Side-chain swaps in a minibinder designed against Shigella IpaH9.8

The target sequence, taken from the Shigella E3 ubiquitin ligase IpaH9.8, was: MLPINNNFSLPQNSFYNTISGTYADYFSAWDKWEKQALPGEERDEAVSRLKECLINNSDELRLDRLNLSSLPDNLPAQITLLNVSYNQLTNLPELPVTLKKLYSASNKLSELPVLPPALESLQVQHNELENLPALPDSLLTMNISYNEIVSLPSLPQALKNLRATRNFLTELPAFSEGNNPVVREYFFDRNQISHIPESILNLRNECSIHISDNPLSSHALQALQRLTSSPDYHGPRIYFSMSDGQQNTLHRPWLMP

The starting design was a 63-residue minibinder: MMTPEEFLELFGLTFRPDWKWSYYVINFENGDFTLVAEGDKLRIIVTYKDGKYYVRIEPNERR

The two are predicted to dock like this:
């Protein structure tokens, strides 16, 4: 006779009570936050998604397009993906250390919290960011387009895709020889960049760099002109622009008899 | 505004006698254009729009 075998299911019943007790702080904080909803905020839907995330032990939390003005301080600790895009957020709480993907596009963020060390994708386009925190070495893709960023921190060696269109950058980063055999894509269109570093030729020929709609100097445009005169060009695909009239600052070989 | 031929000359393309170039132009009624030029070593694509030249310079895809 082993009622103890039936008591062996006590861990399962204790598991239900442990889940409810373990998550009580989440439920309490998020339910309180829900009751403070502003007109048009779908905090009730956000709380429902949080509860499903915790109960199902999901690795994703998607709170996009809920017209949220804020988030509670306590995000689920197990998630690897957070999507809070298309809200009215002015800040983000501390991010879970497990997070690999952060989607927070189209908000009103002026700063980011410390980025998690495992982060691989950062999508924060269309915010009001002026600066970035240190970027983790794990980062593979970053979209910071349509912000107010004036300078970049050091770029991680693993970074394959950087979209920084329409910011206030004044300099391109230094480009090192890739030690990863990957195609890199860089978008710096619509910034305040005036010169092109010599290191641009360190990019592989499969790479691309977009620098259109920048106030390139006559020295920078002349450097681009010299690149097209090279019979053995092996550098990256370069996308740039110049205004009508700027061609007058270029070398004109046909005018030298 | 430069003609497509003037653009090619400005960037040194016509002064490479060992290179063969082919190009075509798509003109629009408002004076905008797209030039696609392909030579032995380089491929150049130019779009003139809204008073600006948008230029792509890339190595020849065959080599």
């Amino acid at each position: 006779m082993l009622p103890i075998n039936n008591n062996f299911s006590l861990p399962q019943n204790s598991f239900y009570n442990t889940i409810s007790g373990t998550y009580a702080d989440y439920f309490s904080a998020w339910d309180k936050w829900e009751k403070q909803a502003l007109p048009g905020e779908e905090r009730d839907e956000a709380v429902s998604r949080l509860k499903e995330c915790l109960i199902n032990n999901s690795d994703e939390l998607r709170l996009d397009r809920l017209n949220l003005s804020s988030l509670p301080d306590n995000l689920p600790a197990q998630i690897t993906l957070l999507n809070v895009s298309y809200n009215q957020l002015t800040n983000l709480p501390e991010l879970p250390v497990t997070l690999k993907k952060l989607y927070s596009a189209s908000n009103k963020l002026s700063e980011l919290p410390v980025l998690p060390p495992a982060l691989e994708s950062l999508q924060v386009q269309h915010n009001e960011l002026e600066n970035l925190p240190a970027l983790p070495d794990s980062l593979l893709t970053m979209n910071i387009s349509y912000n107010e960023i004036v300078s970049l921190p050091s770029l991680p060696q693993a970074l394959k895709n950087l979209r920084a269109t329409r910011n206030f950058l004044t300099e391109l980063p230094a480009f090192s020889e890739g030690n990863n055999p990957v195609v890199r894509e860089y978008f710096f269109d619509r910034n305040q960049i005036s010169h092109i570093p010599e290191s641009i030729l360190n990019l592989r020929n499969e790479c691309s760099i977009h620098i259109s709609d920048n106030p390139l100097s006559s020295h920078a445009l002349q450097a681009l002109q010299r690149l097209t005169s090279s019979p053995d060009y092996h550098g990256p695909r370069i996308y740039f622009s110049m205004s009508d009239g700027q061609q007058n600052t270029l070398h004109r070989p046909w005018l030298m008899p | 505004m430069m003609t497509p031929e003037e653009f090619l000359e400005l960037f040194g393309l016509t002064f490479r006698p060992d290179w063969k170039w082919s190009y075509y132009v798509i003109n629009f009624e408002n004076g905008d254009f797209t030039l696609v030029a392909e030579g032995d070593k380089l491929r150049i694509i130019v779009t003139y729009k809204d008073g600006k030249y948008y230029v792509r310079i890339e190595p020849n895809e065959r080599r």

The site lay near the target's C-terminus. The binder's fourth strand paired with the target strand spanning Arg237 to Ser243, while its first helix rested against target residues Gln225, Thr228, Leu250 and Trp254. Throughout, residues numbered above 200 are the target's and the rest are the binder's. All structures and outcomes here are a structural model's predictions, plausible but never checked by experiment. Each trial was made on, and compared with, the best design so far, called the parent.

The first trial, P59M, replaced a proline on the fourth strand that lay against Asn205 and Tyr233. The variant ranked far lower, and the model could not place it reliably. Proline's compact, rigid ring may fit this spot better than a longer, flexible side chain.

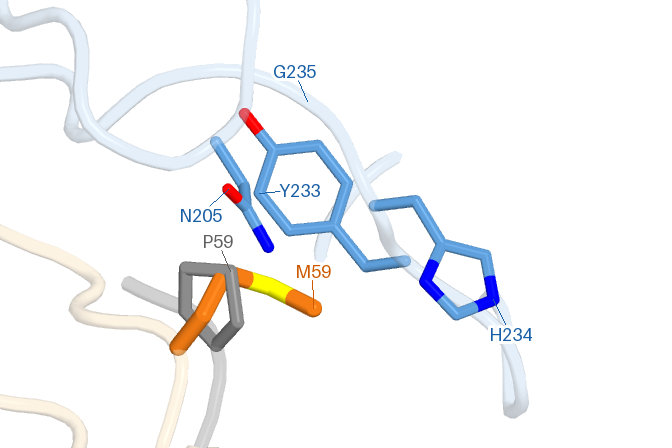
P59M overlaid on the parent's pose near Asn205 and Tyr233, with the old side chain gray, the new one orange and target residues blue. Throughout, dashed lines are the polar contacts of just the one model drawn; the discussion ignores those that don't recur across predictions.

R16H altered a loop arginine that hydrogen-bonded to the backbone of Thr228 and Ser229. It underperformed in silico, and its binding position was uncertain. Histidine lacks arginine's reach and dependable positive charge, either of which could have mattered.

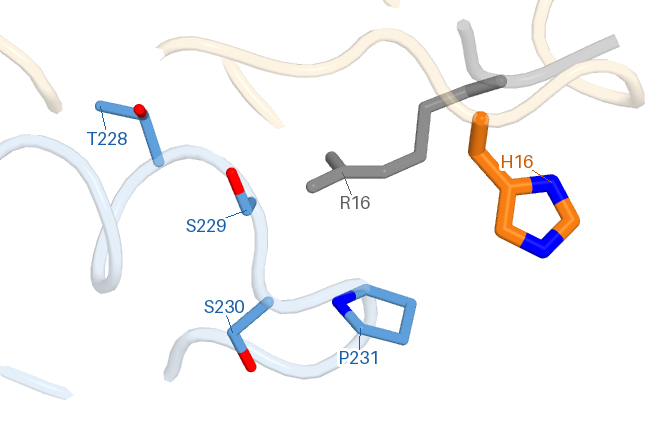
R16H overlaid on the parent's pose beside Thr228 and Ser229.

Y53S and E58Q came together. Tyr53 paired its backbone with Met242, lay along Met242 to Asp244 and hydrogen-bonded to Asp244, while Glu58 formed a salt bridge with Arg237. The predicted loss was large, with no dependable pose. Serine gives up the aromatic surface and glutamine the charge, so either could have been responsible.

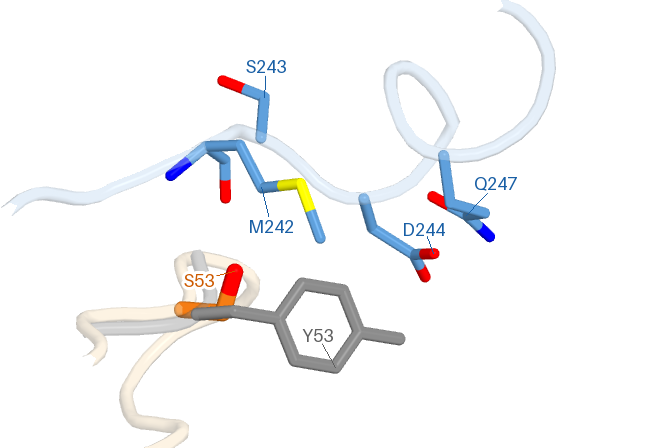
Y53S overlaid on the parent's pose near Met242, Ser243 and Asp244.

L10Q changed a helix leucine whose side chain touched Gln247, Leu250, Arg252 and Trp254. The swap was predicted to be very damaging, leaving no trustworthy complex. A polar amide was probably a poor substitute for leucine's shape and hydrophobicity here.

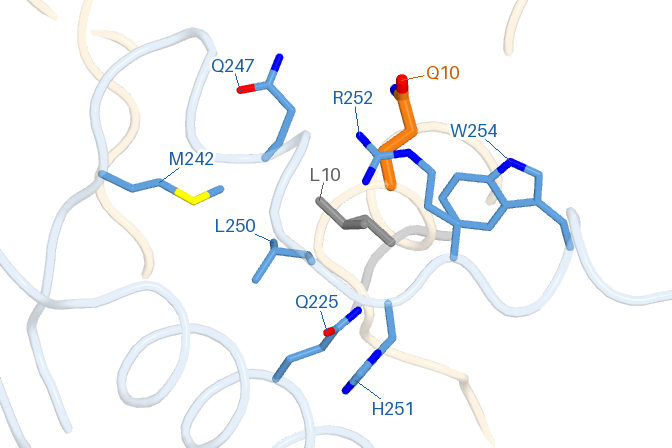
L10Q overlaid on the parent's pose among Gln247, Leu250, Arg252 and Trp254.

R56I replaced a fourth-strand arginine resting on Tyr239. The modelled interaction got much stronger, and this variant became the parent. Ile56 touched both Tyr239 and Arg237, and neighbouring Ile57 gained contact with Tyr233. Isoleucine's beta-branched side chain favors strand geometry, and the swap may also have relieved repulsion from Arg237.

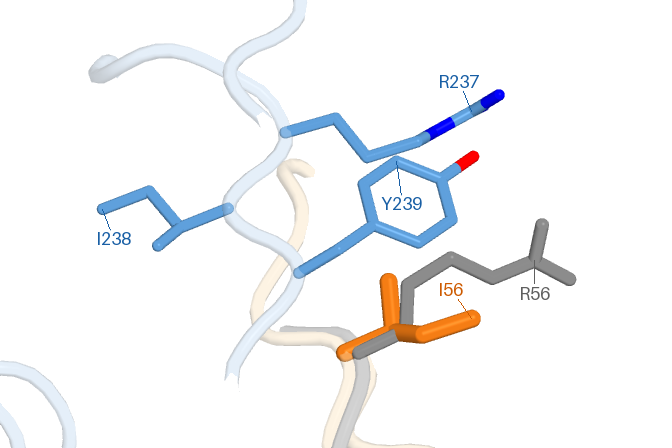
R56I beside Arg237, Ile238 and Tyr239.

The next trial combined G51K and Y53E. Gly51 made a backbone hydrogen bond with Asp244, and Tyr53 still lay along Met242 to Asp244. The pair ranked far below the parent and could not be positioned with confidence. Glutamate removed the ring and brought negative charge near Asp244, while lysine may have strained a loop suited to glycine.

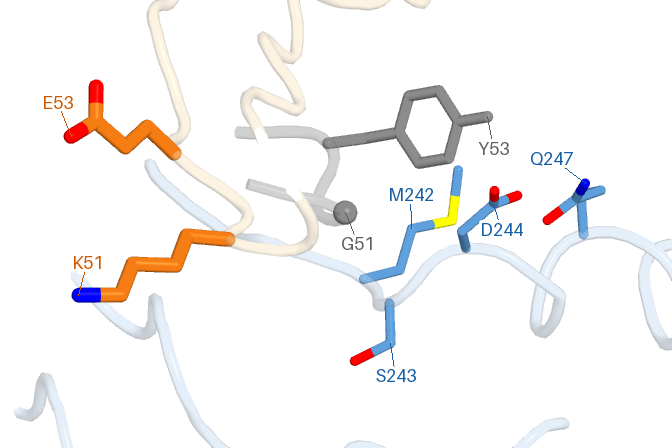
Y53E and G51K overlaid on the parent's pose near Met242 and Asp244.

G51K was then paired with Y54L, changing the glycine bonded to Asp244 and a tyrosine that touched Ser241. The result was a large predicted loss, again without a reliable pose. The shared swap cast suspicion on Lys51, but both variants also lost a tyrosine, so the cause stayed open.

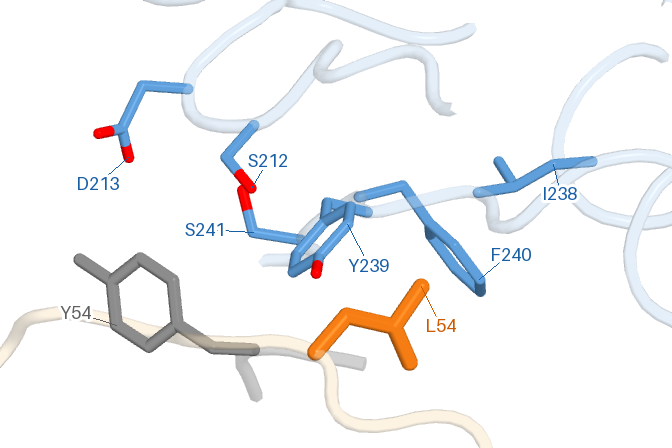
Y54L overlaid on the parent's pose near Ser212, Asp213 and Ser241.

F15L and E61Y altered two loop residues: Phe15, which touched Trp254 in this parent, and Glu61, which hydrogen-bonded to Asn205. The pair was predicted to be tolerated, ranking about level, and was not kept. Leu15 met Pro253 instead, and Tyr61 only grazed Asn205. Neither original contact seemed essential.

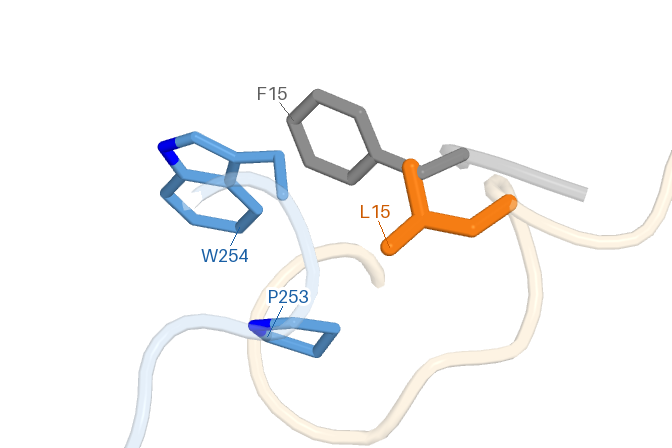
F15L beside Pro253 and Trp254.

R16Q was tried with I57V. Arg16 now only brushed Ser229 and Trp254, whereas Ile57 lay against Tyr233 and Phe240 and paired its backbone with Ile238. The variant underperformed badly in silico. Gln16 skimmed Ser229, and Val57 kept the backbone bond but traded both aromatic partners for Thr228. Lys41 also lost contact with Asp232. Valine may have underfilled the space, although the loss of arginine could have contributed.

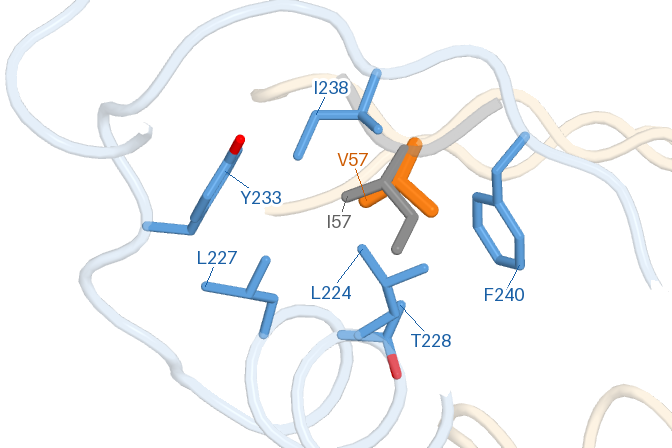
I57V among Thr228, Tyr233, Ile238 and Phe240.

F15M and R16M replaced the phenylalanine on Trp254 and the lightly engaged arginine beside it. The modelled interaction got weaker. Met15 and Met16 made only glancing contact with Pro253 and Pro231, respectively, though Phe11 gained Phe240. The flexible methionines apparently found little to hold.

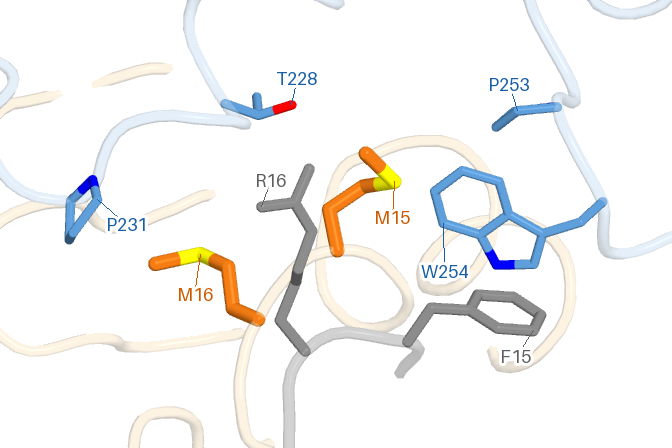
F15M and R16M near Pro231, Pro253 and Trp254, with the old binder overlaid on the new pose.

D40K and L42M changed a loop aspartate with no persistent target contact and a third-strand leucine touching Thr228 and Tyr233. This pair outperformed the parent in silico and took its place. Met42 kept both contacts and also reached Leu227, while Trp19 lost contact with Ser230. Methionine's extra length plausibly helped, but Lys40, though still making no steady contact, could have acted through its charge.

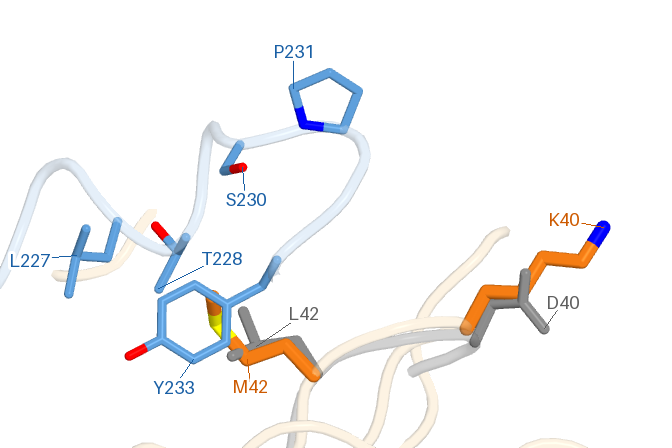
L42M and D40K, with Leu227, Thr228 and Tyr233 drawn.

E6H and I57W replaced a helix glutamate without lasting target contact and the isoleucine against Tyr233 and Phe240. They were predicted to be severely damaging, and no clear binding arrangement emerged. Tryptophan was probably too bulky. Together with the valine variant, this suggested a close fit at position 57, although neither swap was tested alone.

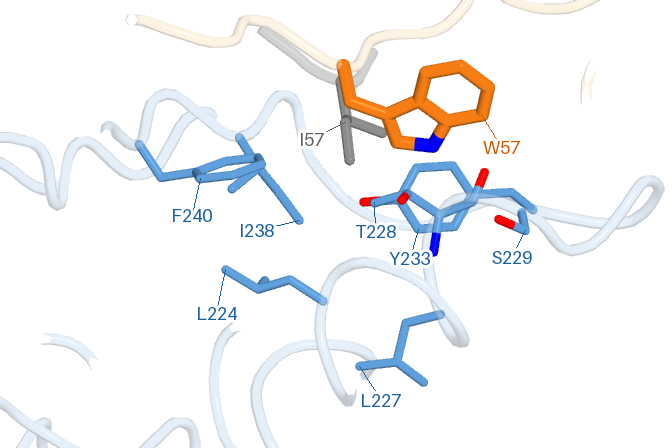
I57W among Leu227, Thr228, Tyr233 and Phe240.

M2I and L10I changed the methionine touching Gln247 and the leucine touching Gln247, Leu250 and Arg252. The variant ranked lower. Ile2 retained its contact, but Ile10 lost Gln247, even as Tyr53 gained it and Tyr48 met Asp244. Isoleucine branches nearer the backbone than leucine and may have suited the helix less well.

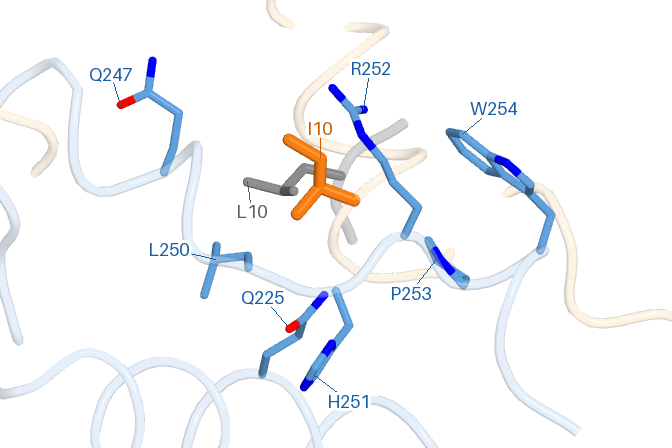
L10I near Gln247, Leu250 and Arg252.

R16S shortened an arginine that, in this parent, merely grazed Thr228. It brought a large predicted loss. Ser16 had no steady target contact, while Tyr48 gained one with Asp244. These contacts do not explain so large an effect; arginine may have mattered through its charge or by supporting the binder's loop.

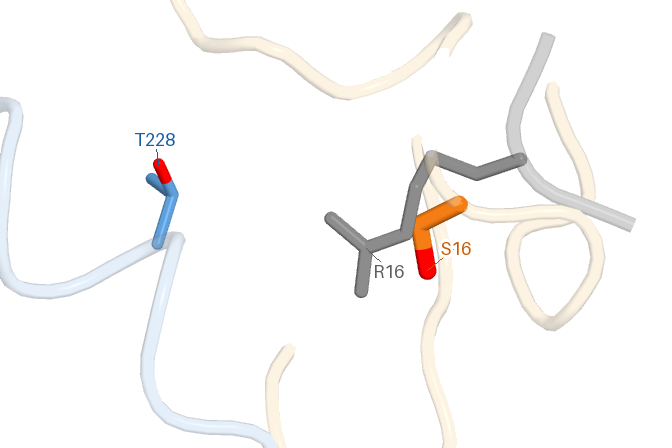
R16S near Thr228.

V55I and P59W enlarged two fourth-strand residues: the valine that paired with and touched Phe240, and the proline against Asn205 and Tyr233. The modelled interaction got far weaker. Yet both kept their partners, with Ile55 adding Met242 and Trp59 adding His234. Phe15 also met Trp254, while Lys41 lost Asp232. The extra contacts evidently did not compensate, perhaps for the loss of proline's rigidity, as with P59M.

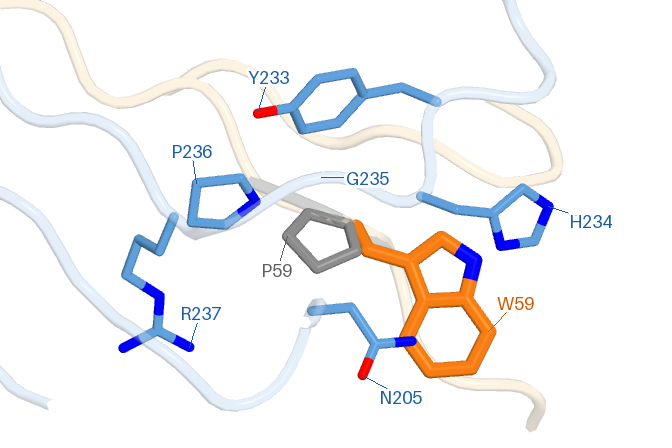
P59W beside Asn205, Tyr233 and His234.

M2I and M42L changed the methionine on Gln247 and the one on Leu227, Thr228 and Tyr233. The combination underperformed in silico. Ile2 still touched Gln247, but Leu42 fell short of Leu227, and gains at Trp19, Tyr48 and Tyr53 did not offset the swaps. This was consistent with a benefit from methionine's reach, though M2I prevented a clean test.

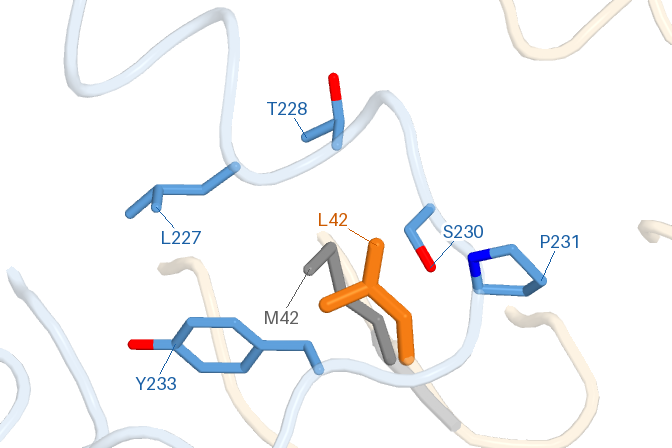
M42L beside Leu227, Thr228 and Tyr233.

L10M and Y54R replaced the leucine on Gln247, Leu250 and Arg252 and the tyrosine on Ser212 and Ser241. A predicted loss followed. Met10 let go of Gln247, and Arg54 only brushed Phe240 and Ser241. Tyr53 lost its hydrogen bond to Asp244, although Tyr48 and Lys52 gained contacts. Both flexible replacements probably fitted less snugly.

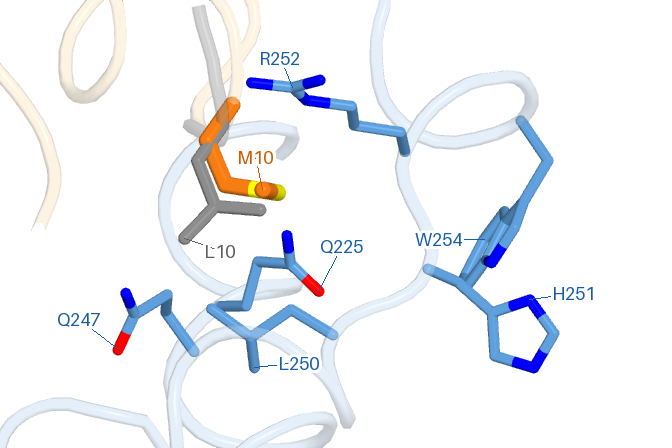
L10M near Gln247, Leu250 and Arg252.

F11L and F15Y changed a helix phenylalanine, which touched Gln225, Thr228 and Met242 and hydrogen-bonded through its backbone to Thr228, and a loop phenylalanine now without steady contact. The pair was predicted to be advantageous and was kept. Tyr15 stayed unengaged, but Leu11 touched Trp254 and made a backbone hydrogen bond with Leu255. Leu10 exchanged its backbone bond to Gln225 for one to Trp254, Leu13 met Leu255, Arg16 bonded to the backbone of Met256, and Ile44 lost Thr228. The smaller leucine may have made room for the target's tail, though neither swap was isolated.

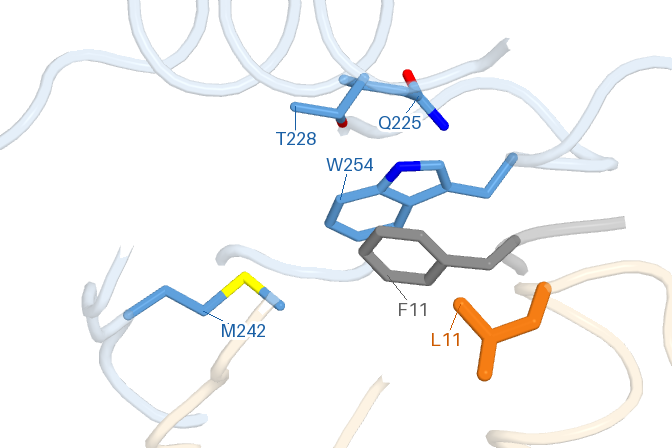
F11L with Gln225, Thr228, Met242 and Trp254.

This last variant was the best overall. Carrying F11L, F15Y, D40K, L42M and R56I, it ranked far above the starting design and had a confidently predicted interface. Its sequence was: MMTPEEFLELLGLTYRPDWKWSYYVINFENGDFTLVAEGKKMRIIVTYKDGKYYVIIEPNERR

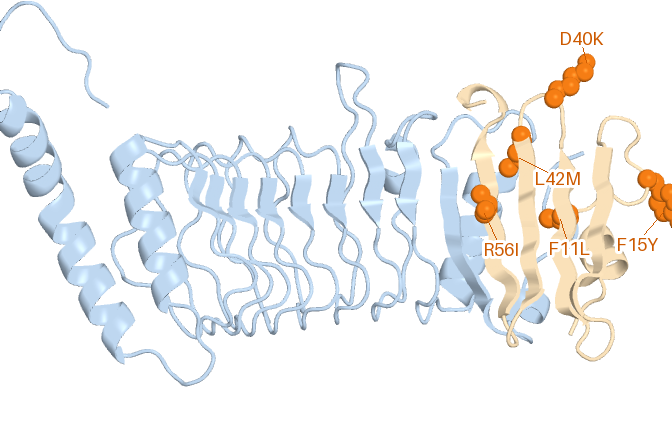
The final complex, with the target pale blue, the binder pale orange and side chains that differ from the start shown as orange spheres.

For this target, the predictions favor a binder strand that pairs through Tyr53, Val55 and Ile57 with Met242, Phe240 and Ile238. Along it, the clearest gain came from a branched, hydrophobic side chain at position 56, over Arg237 and Tyr239. The predictions also favor isoleucine's size at 57 and proline at 59. With less certainty, since they were changed only in pairs, they favor Gly51, tyrosines at 53 and 54, and Glu58 opposite Arg237.

Beyond the strand, they favor leucine at 10, arginine at 16 and probably methionine at 42. Leucine at 11 accompanied an arrangement in which the target's tail lay against the binder, with Leu255 touching Leu13, Trp19, Met42 and Ile44. The changes to avoid, by these predictions, are a polar residue at 10, replacement of Arg16 even where its contacts look faint, and larger side chains at 57 or 59.